Mutations in a minibinder against a Bacteroidales hemerythrin family protein

The target is a hemerythrin family protein from a Bacteroidales bacterium, or possibly one domain of it.

Target sequence: MSNCKTIVWSEELTVNEGRIDNQHKEIFEIINSFVFENEINSGAAKLAELLSKLTDYSLVHFKEEEHYMKVNKFPHIAEHRALHKYYIKRVALFNLNYSNIIPTNSDEVCEFLIKWWIKHILEQDFKYKLHIDQIR

Starting binder, 72 residues: MSRMAKVIRNILKYFLAEEGELSRKDIDDLAVIIKIFLRQNPELNSEEALSFLYIPEWTEKTLEDILDILNQ

Backbone model:
């Protein structure tokens, strides 16, 4: 049974900043497109295209999120940005491997995306949420 | 190819954005990505690939470091 299933943003995931919350919602929608296309076996080219779209949006989001942390004086930006770089590398490698003769395991990619984003929001983004909540 | 080149250029811009310098780990990670890109575009050598992926934020040191890895 696959853990590649549609994900839903809910209020428990809020970082108390509407722009960032909306970006997380958009990321979930791109992941849900990947879930759908994987379920209907759309093929490596379509899934790679979705990974490219996800990467480009994630880069914009990470840049804006890191700026938000900086202007609010979050002290651990460098550590947080390292986690963003790790994600970008992993998704880039998954994407490049779709262009190979041997297809990448798309269920593995899907499960990575879902797990990474939910865990990253709850474990890492919440650190800056809690820091910023304290300085109001 | 054009799609992945665009994505890789955007990744490079992100890695360079805050400081303009890359850690050794960042250089190694980017070189892995570019090396796989080269395997998929065998008509390009390392210098041609880096020219194709060029962004204005490249420093000469970053280019040299990646090129050294790619040519090994």
């Amino acid at each position: 049974m696959s853990n590649c299933k549609t994900i839903v943003w809910s209020e428990e995931l809020t970082v108390n900043e509407g722009r960032i919350d909306n970006q997380h919602k958009e990321i979930f929608e791109i992941i849900n497109s990947f879930v759908f296309e994987n379920e209907i076996n759309s093929g490596a080219a379509k899934l790679a295209e979705l990974l490219s779209k996800l990467t480009d949006y994630s880069l914009v989001h990470f840049k804006e999120e890191e700026h938000y942390m900086k202007v609010n004086k979050f002290p651990h930006i460098a550590e947080h940005r390292a986690l963003h770089k790790y994600y970008i590398k992993r998704v880039a490698l998954f994407n490049l491997n779709y262009s190979n003769i041997i297809p990448t395991n798309s269920d593995e990619v899907c499960e990575f995306l879902i797990k990474w984003w939910i865990k990253h929001i709850l474990e890492q983004d919440f650190k800056y949420k809690l820091h910023i909540d304290q300085i109001r | 190819m054009s799609r992945m080149a665009k994505v890789i250029r955007n990744i490079l811009k992100y890695f360079l954005a805050e400081e303009g310098e890359l850690s050794r780990k960042d250089i190694d990670d980017l070189a892995v990505i570019i090396k796989i890109f080269l395997r998929q575009n065998p008509e390009l050598n390392s210098e041609e690939a880096l020219s194709f992926l060029y962004i204005p934020e490249w420093t000469e040191k970053t280019l040299e470091d990646i090129l050294d890895i790619l040519n090994q």

The site is a largely helical surface. One stretch of the target runs from Ala48 to Lys70; another presents basic Arg81, Lys85 and Lys89 alongside nonpolar Ile88, Ala92, Leu93 and Leu96. The binder's first helix contacts both stretches, and its second helix follows the latter. All structures and binding effects described here are computed, and none has been measured. Each design adds binder mutations to the baseline, the best design so far, and is compared with it.

1. R3T/N10F is predicted to be deleterious. Binder Arg3 lies against target Ala48 and Ser52, hydrogen bonding to the Ala48 backbone and to Ser52 and Asn95, whereas the short threonine only grazes Ser52. Binder Phe10 rests against target Asp56 but cannot make the hydrogen bond of Asn10. Either polar loss could be responsible.

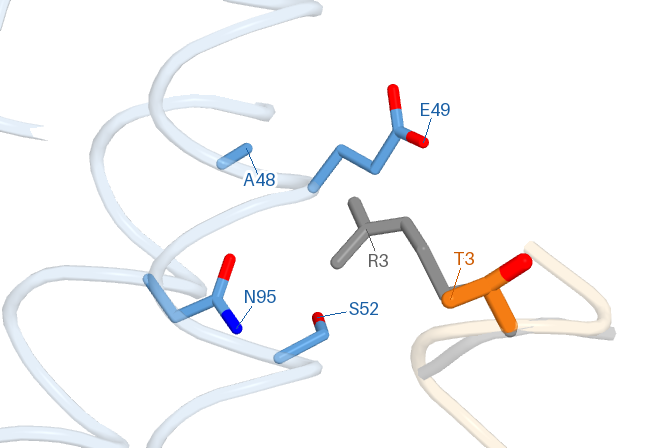
R3T near target Ala48, Glu49, Ser52 and Asn95, with the old side chain gray, the new one orange and target residues blue. In every panel, a dashed line is a polar contact in that particular model; a bond that most other predictions lack is treated as absent in the text.

2. N10Y/I33V is strongly disfavored by the calculation. Binder Tyr10 exchanges the hydrogen bond to target Asp56 for packing against Asp56 and Leu59, and the smaller Val33 gives up target Ala92. Binder Val7 and Ile11 also lose target Thr55, and binder Phe15 loses its backbone hydrogen bond to target Arg81, suggesting that the first helix sits less snugly.

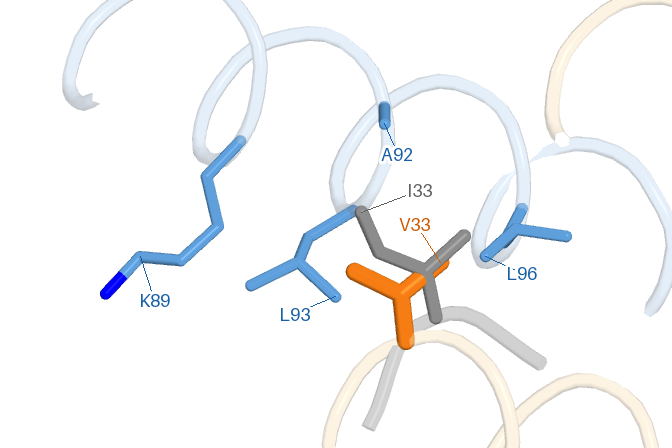
I33V with target Lys89, Ala92, Leu93 and Leu96.

3. M4Y/F15R is predicted to be severely damaging. In the baseline, binder Met4 meets target Asn95 and Leu96, and binder Phe15 lies along target Lys85. The mutant cannot be placed reliably, so its contacts are unknown. An arginine among the target's basic residues may be repelled.

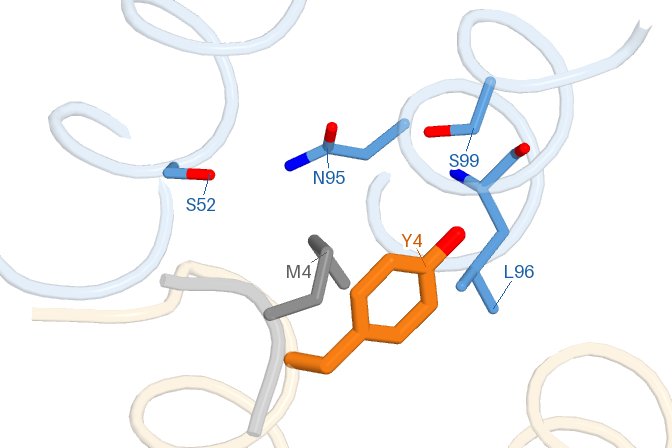
M4Y, overlaid on the earlier pose, with target Ser52, Asn95, Leu96 and Ser99.

4. With V7Y/Y14Q/F15D, the modelled interface deteriorates sharply, leaving no dependable binding mode. Binder Tyr14 normally contacts target Leu59, Phe62, Glu66 and Arg81, hydrogen bonding to Glu66 and, through its backbone, to Arg81. Removing its ring and that of Phe15 probably costs much packing, while tyrosine may crowd the space binder Val7 occupies beside target Ser52 and Thr55.

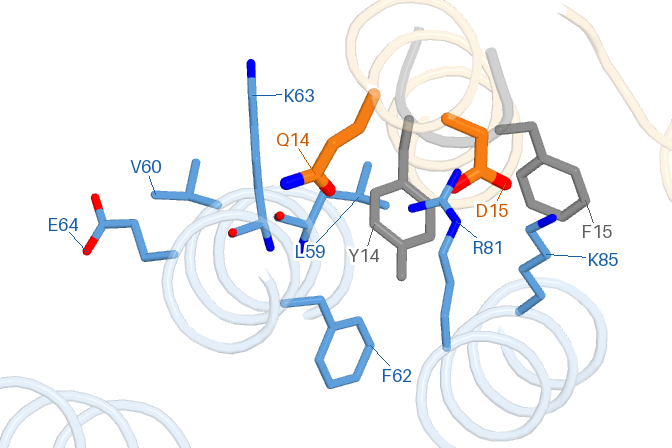
Y14Q and F15D, overlaid on the earlier pose, with target Leu59, Phe62, Arg81 and Lys85.

5. M4A/F15I/A17G is predicted to destabilize the complex greatly. Binder Ala4 loses target Leu96 and only brushes Asn95 and Ser99. Binder Ile15 keeps the backbone bond to target Arg81 but not the packing against Lys85. Gly17, like the alanine before it, hardly reaches the target and may weaken the helix. New contacts from binder Ile8 to target Ala92 and Leu96, and from binder Ile11 to Ala92, apparently do not compensate.

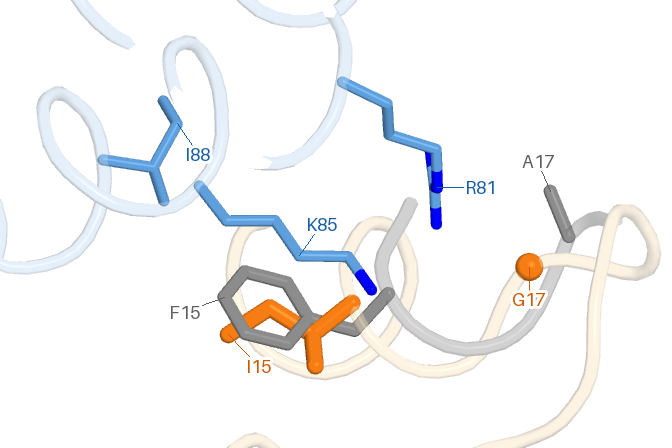
F15I and A17G with target Arg81, Lys85 and Ile88.

6. The calculation heavily disfavors E18Q/F37K/Q40S and finds no reliable arrangement. Serine is probably too short to reproduce the hydrogen bond from binder Gln40 to the target Leu96 backbone. The other mutations remove an acid near target Lys70 and Arg81 and introduce a charge near Leu96, although both original residues make only marginal contact.

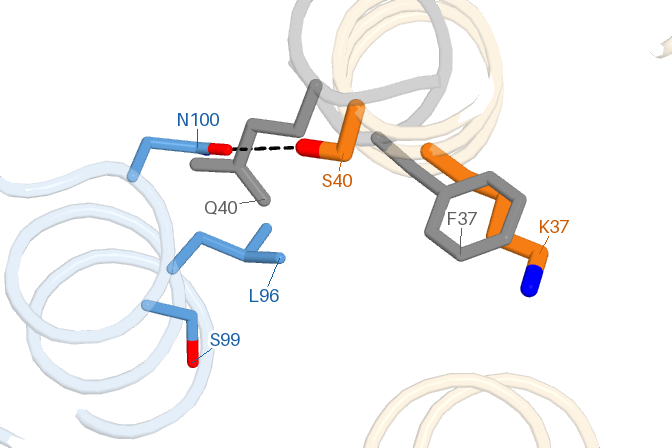
Q40S and F37K with target Leu96, Ser99 and Asn100.

7. F15Q/E18Y is predicted to be highly deleterious, and the binder's position becomes uncertain. It loses both the ring against target Lys85 and the loop carboxylate near target Lys70 and Arg81. Both plausibly suit this basic patch, since a ring can cover a lysine's hydrocarbon stem while an acid offsets nearby charge.

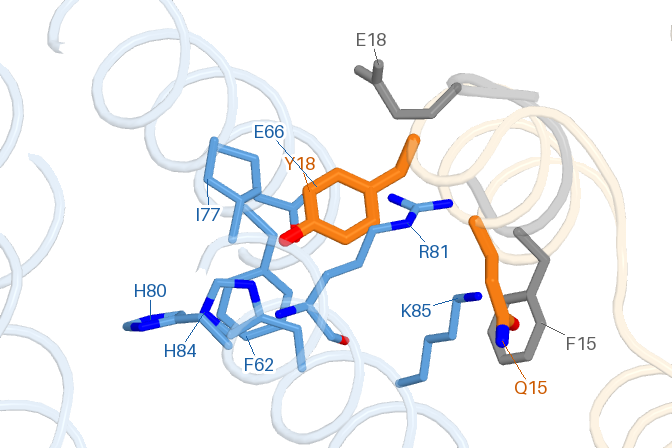
E18Y and F15Q, overlaid on the earlier pose, with target Glu66, Arg81, His84 and Lys85.

8. For N10L/I11W/F37L, the predicted damage is severe, with no trustworthy model of the complex. Binder Ile11 fits between target Thr55 and Ile88, where tryptophan may be too large. Leucine at binder position 10 also cannot hydrogen bond to target Asp56, and F37L alters only a glancing contact with target Leu96.

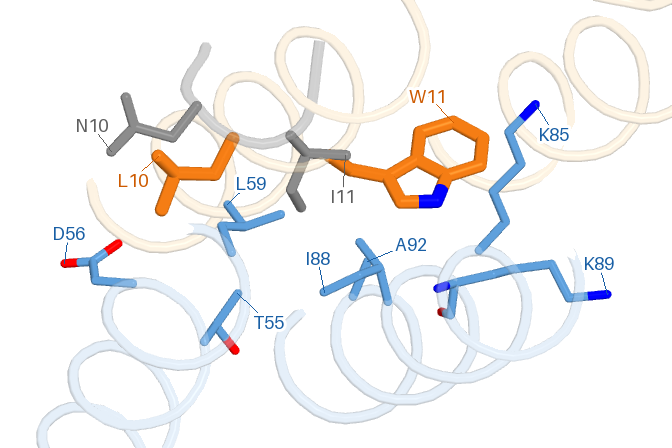
I11W and N10L with target Thr55, Asp56, Leu59 and Ile88.

9. R3Q/Y14E/D29P is strongly disfavored by the calculation, and its placement is unresolved. The mutations shorten the binder's hydrogen-bonding Arg3, substitute an acid for the ring beside target Glu66, and remove the salt bridge from binder Asp29 to target Lys89. Their separate costs are unknown.

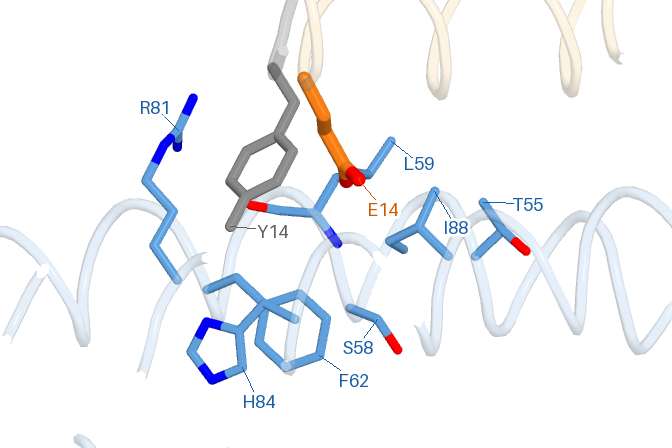
Y14E, overlaid on the earlier pose, with target Leu59, Phe62, Arg81 and His84.

10. The modelled interface deteriorates greatly with M4N/Y14D/A17V, and no credible pose emerges. Small polar side chains seem poor substitutes for binder Met4 against target Leu96 and binder Tyr14 against target Leu59 and Phe62. Valine is also a weaker helix former than alanine.

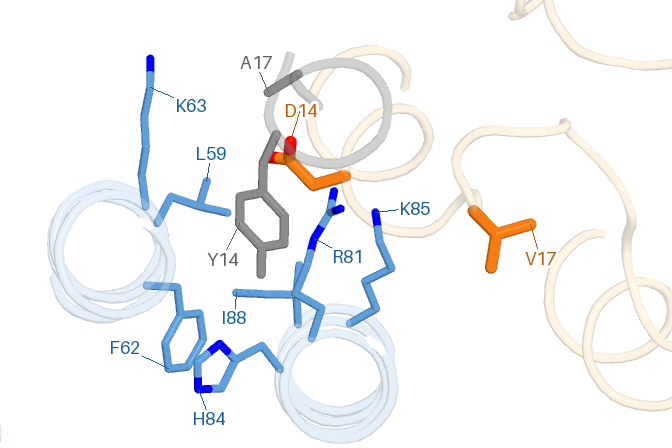
Y14D and A17V with target Leu59, Phe62, Lys63 and Arg81.

11. R3K/M4F/I11F is predicted to be very damaging, leaving the new contacts undetermined. Lysine retains the charge of binder Arg3 but lacks the branched guanidinium group that can serve several hydrogen-bond partners. Phenylalanine may also overfill the space between target Thr55 and Ile88.

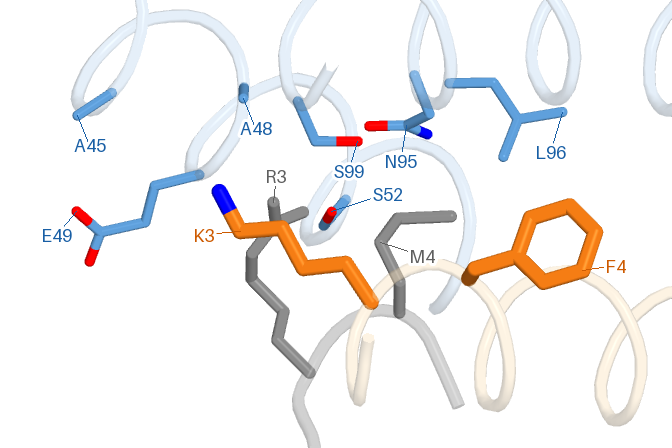
R3K and M4F with target Ala48, Ser52, Asn95 and Leu96.

12. I11L/I36P is predicted to be tolerated, without a gain, so the baseline stays. Binder Leu11 keeps target Ile88 but loses Thr55. Binder Pro36 largely withdraws from target Leu96, which binder Phe37 now engages, perhaps compensating. Binder Val7 and Asp26 lose packing against target Thr55 and Lys85, respectively, and binder Glu18 approaches the like-charged target Glu66. Position 11 seems to accept an aliphatic residue of the same size.

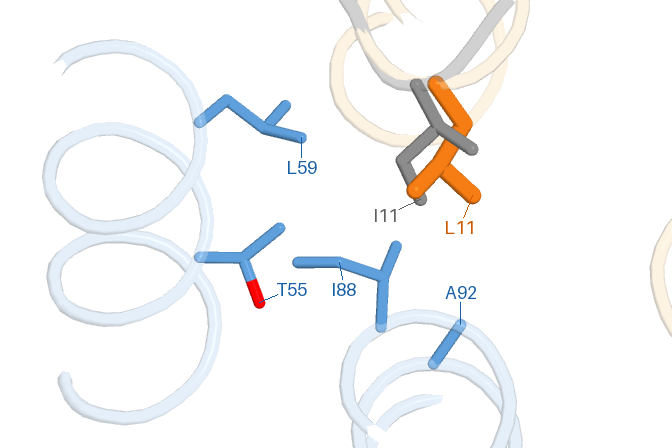
I11L with target Thr55, Leu59, Ile88 and Ala92.

13. Y14R/I33F/I36L is predicted to destabilize the complex severely, and the binder has no well-defined position. Arginine could in principle pair with target Glu66, but it lacks the tyrosine ring and would lie near target Arg81. The other mutations reshape the binder's contacts with target Ala92 and Leu96 and may contribute.

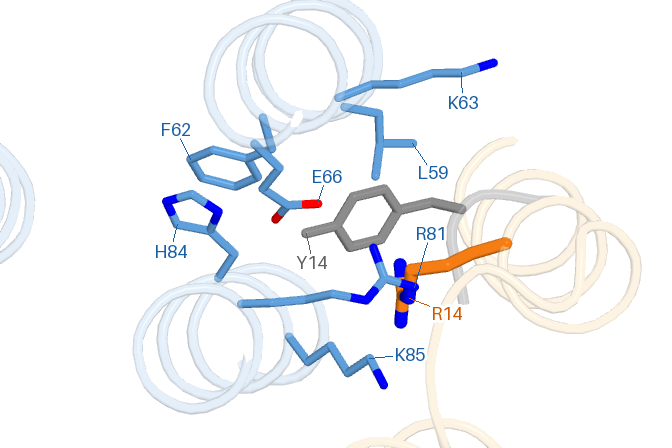
Y14R, overlaid on the earlier pose, with target Leu59, Phe62, Glu66 and Arg81.

14. K25E/E60R/I66F is predicted to be neutral and is not retained. These positions, in the binder's second and fourth helices, make no steady target contact before or after mutation. Binder Phe15 gains packing against target Ile88, without an overall advantage.

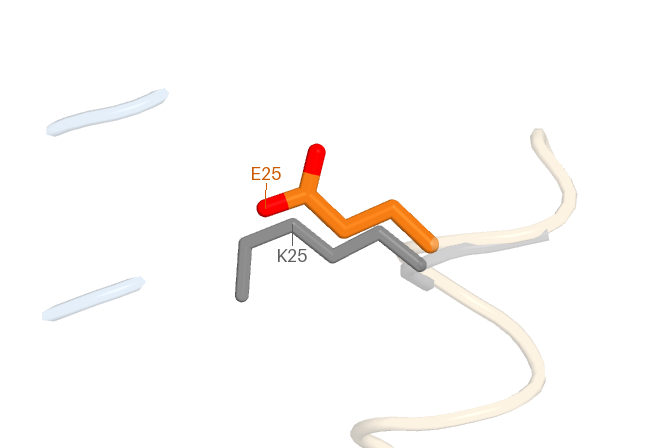
K25E, with no target residue close enough to be drawn.

15. M4W/D29W is predicted to be tolerated but no better, leaving the baseline unchanged. Binder Trp4 retains target Leu96 but not Asn95, so bulk alone is unlikely to explain the earlier results with aromatic residues here. Binder Trp29 trades the salt bridge to target Lys89 for a hydrogen bond to its backbone and packing against Lys89 and Ala92. Binder Tyr14 gains target Lys63, and binder Phe15 gains target Ile88 and Lys89. These gains appear offset as binder Asp26, Ile33 and Gln40 lose their respective packing against target Lys85, packing against Ala92 and hydrogen bond to Leu96.

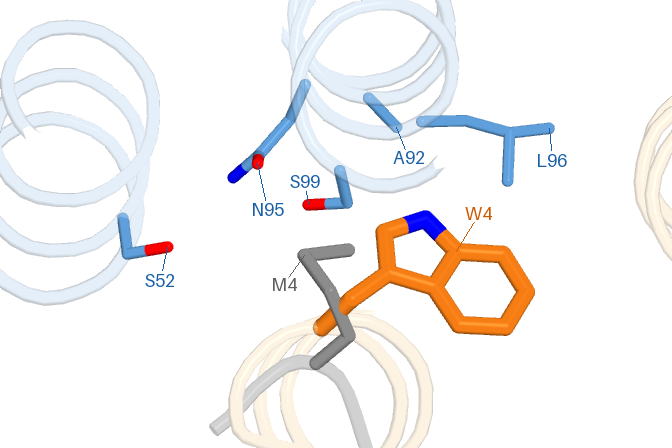
M4W with target Ala92, Asn95, Leu96 and Ser99.

16. The calculation strongly disfavors F15L/A17V/D26E, for which no convincing complex forms. Although the mutations are chemically modest, leucine lacks the flat face of binder Phe15, and glutamate lengthens binder Asp26, which forms a salt bridge with target Lys85. Both contacts with that lysine may suffer, and Val17 may weaken the binder's helix.

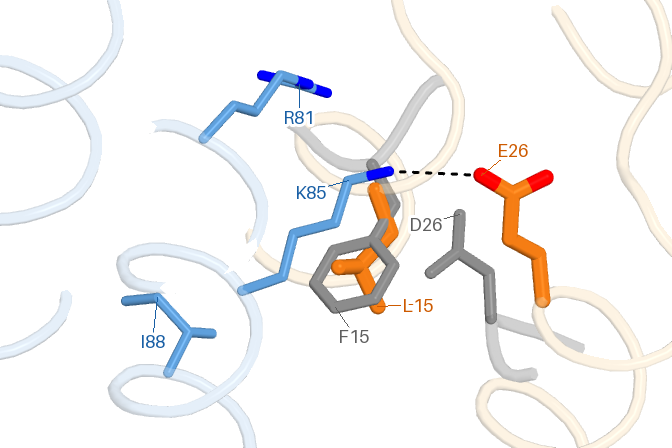
F15L and D26E with target Arg81, Lys85 and Ile88.

17. S23P/K25E/T62D is predicted to be advantageous and becomes the baseline. None of these binder positions touches the target steadily in either form, so contacts do not explain the gain. Proline may stiffen the loop before the second helix, and extra negative charge may complement the target's basic patch. K25E also appears in the neutral design 14, where E60R cancels its charge change, but no design isolates it.

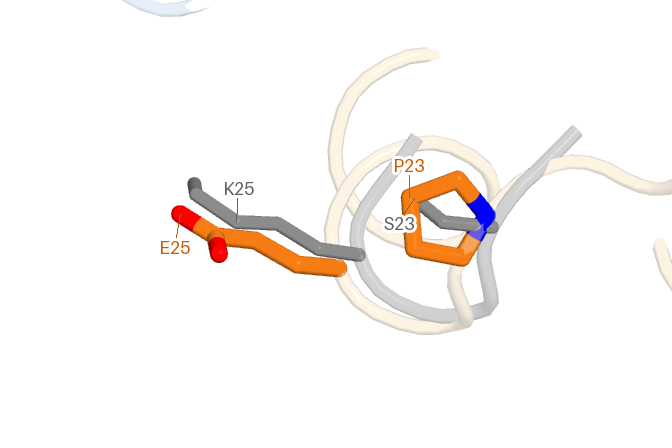
K25E and S23P, with no target residue close enough to be drawn.

18. On the new baseline, R3F/Y14H/F15L is predicted to be severely deleterious, and the model cannot settle on a binding mode. Phenylalanine cannot supply the side-chain hydrogen bonds of binder Arg3. Histidine is aromatic but shorter than tyrosine and may fail to span target Leu59, Phe62 and Glu66, while position 15 again loses its ring.

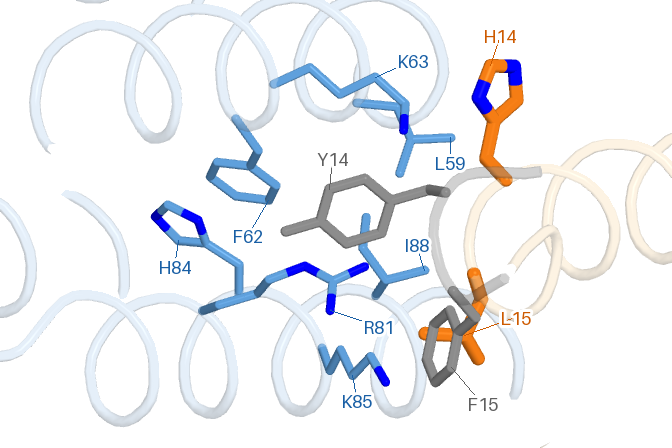
Y14H and F15L with target Leu59, Phe62, Arg81 and Lys85.

19. L44E/L50Q is predicted to be beneficial and is carried forward. Polar residues replace leucines in a binder loop and the third helix, with no steady target contact before or after. Elsewhere, binder Glu19 and Asp26 gain salt bridges to target Lys70 and Lys89, respectively, and binder Phe15 gains packing against Lys89. The effect is presumably indirect, through charge or a small adjustment of the fold.

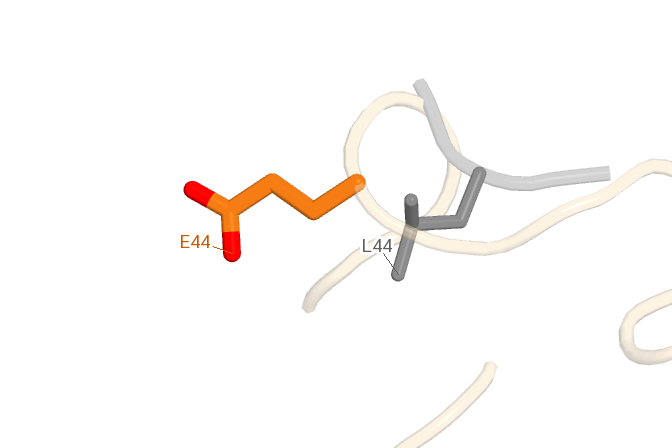
L44E, with the old binder overlaid on the new pose and no target residue close enough to be drawn.

Design 19 is the best overall. It carries S23P/K25E/L44E/L50Q/T62D, has a confidently modelled interface and is predicted to be far better than the starting binder.

Final sequence: MSRMAKVIRNILKYFLAEEGELPREDIDDLAVIIKIFLRQNPEENSEEAQSFLYIPEWTEKDLEDILDILNQ

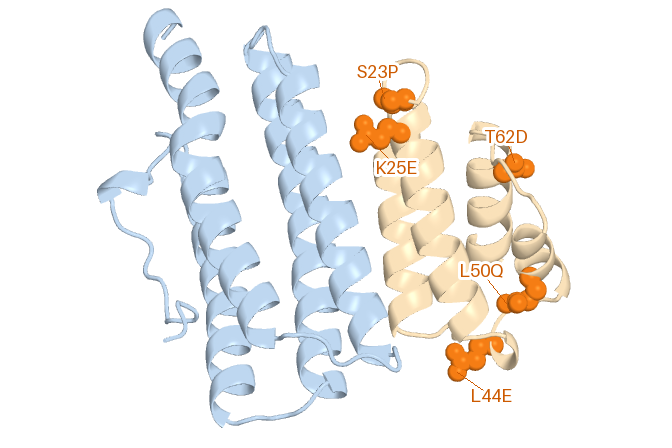
The final complex, with the target pale blue, the binder pale orange and side chains that differ from the start shown as orange spheres.

The predictions favor preserving the binder's first helix, though no mutation is tested alone. Binder Arg3 supplies a long hydrogen-bond donor for target Ala48, Ser52 and Asn95, and binder Asn10 a polar partner for target Asp56. Binder Val7 and Ile11 provide compact aliphatic groups against target Thr55, with Ile11 also reaching Ile88. Binder Tyr14 offers a ring to target Leu59 and Phe62 and a hydrogen bond to Glu66, while binder Phe15 covers target Lys85, Ile88 and Lys89. Every design that replaces either aromatic residue is strongly disfavored.

Around this core, the final model pairs binder Glu18, Glu19, Asp26 and Asp29 with the target's basic Lys70, Arg81, Lys85 and Lys89. Binder Met4, Ile33 and Ile36 cover the nonpolar patch of target Ala92, Leu93 and Leu96, and binder Gln40 hydrogen bonds to the target's Leu96 backbone and Asn100. Binder positions 4, 29 and 36 show some latitude. The calculations argue against small side chains at position 4, aromatic bulk at 11 and loss of hydrogen bonding at 3 or 10. The predicted gains come from keeping the contact residues and making the binder more acidic and polar outside the interface.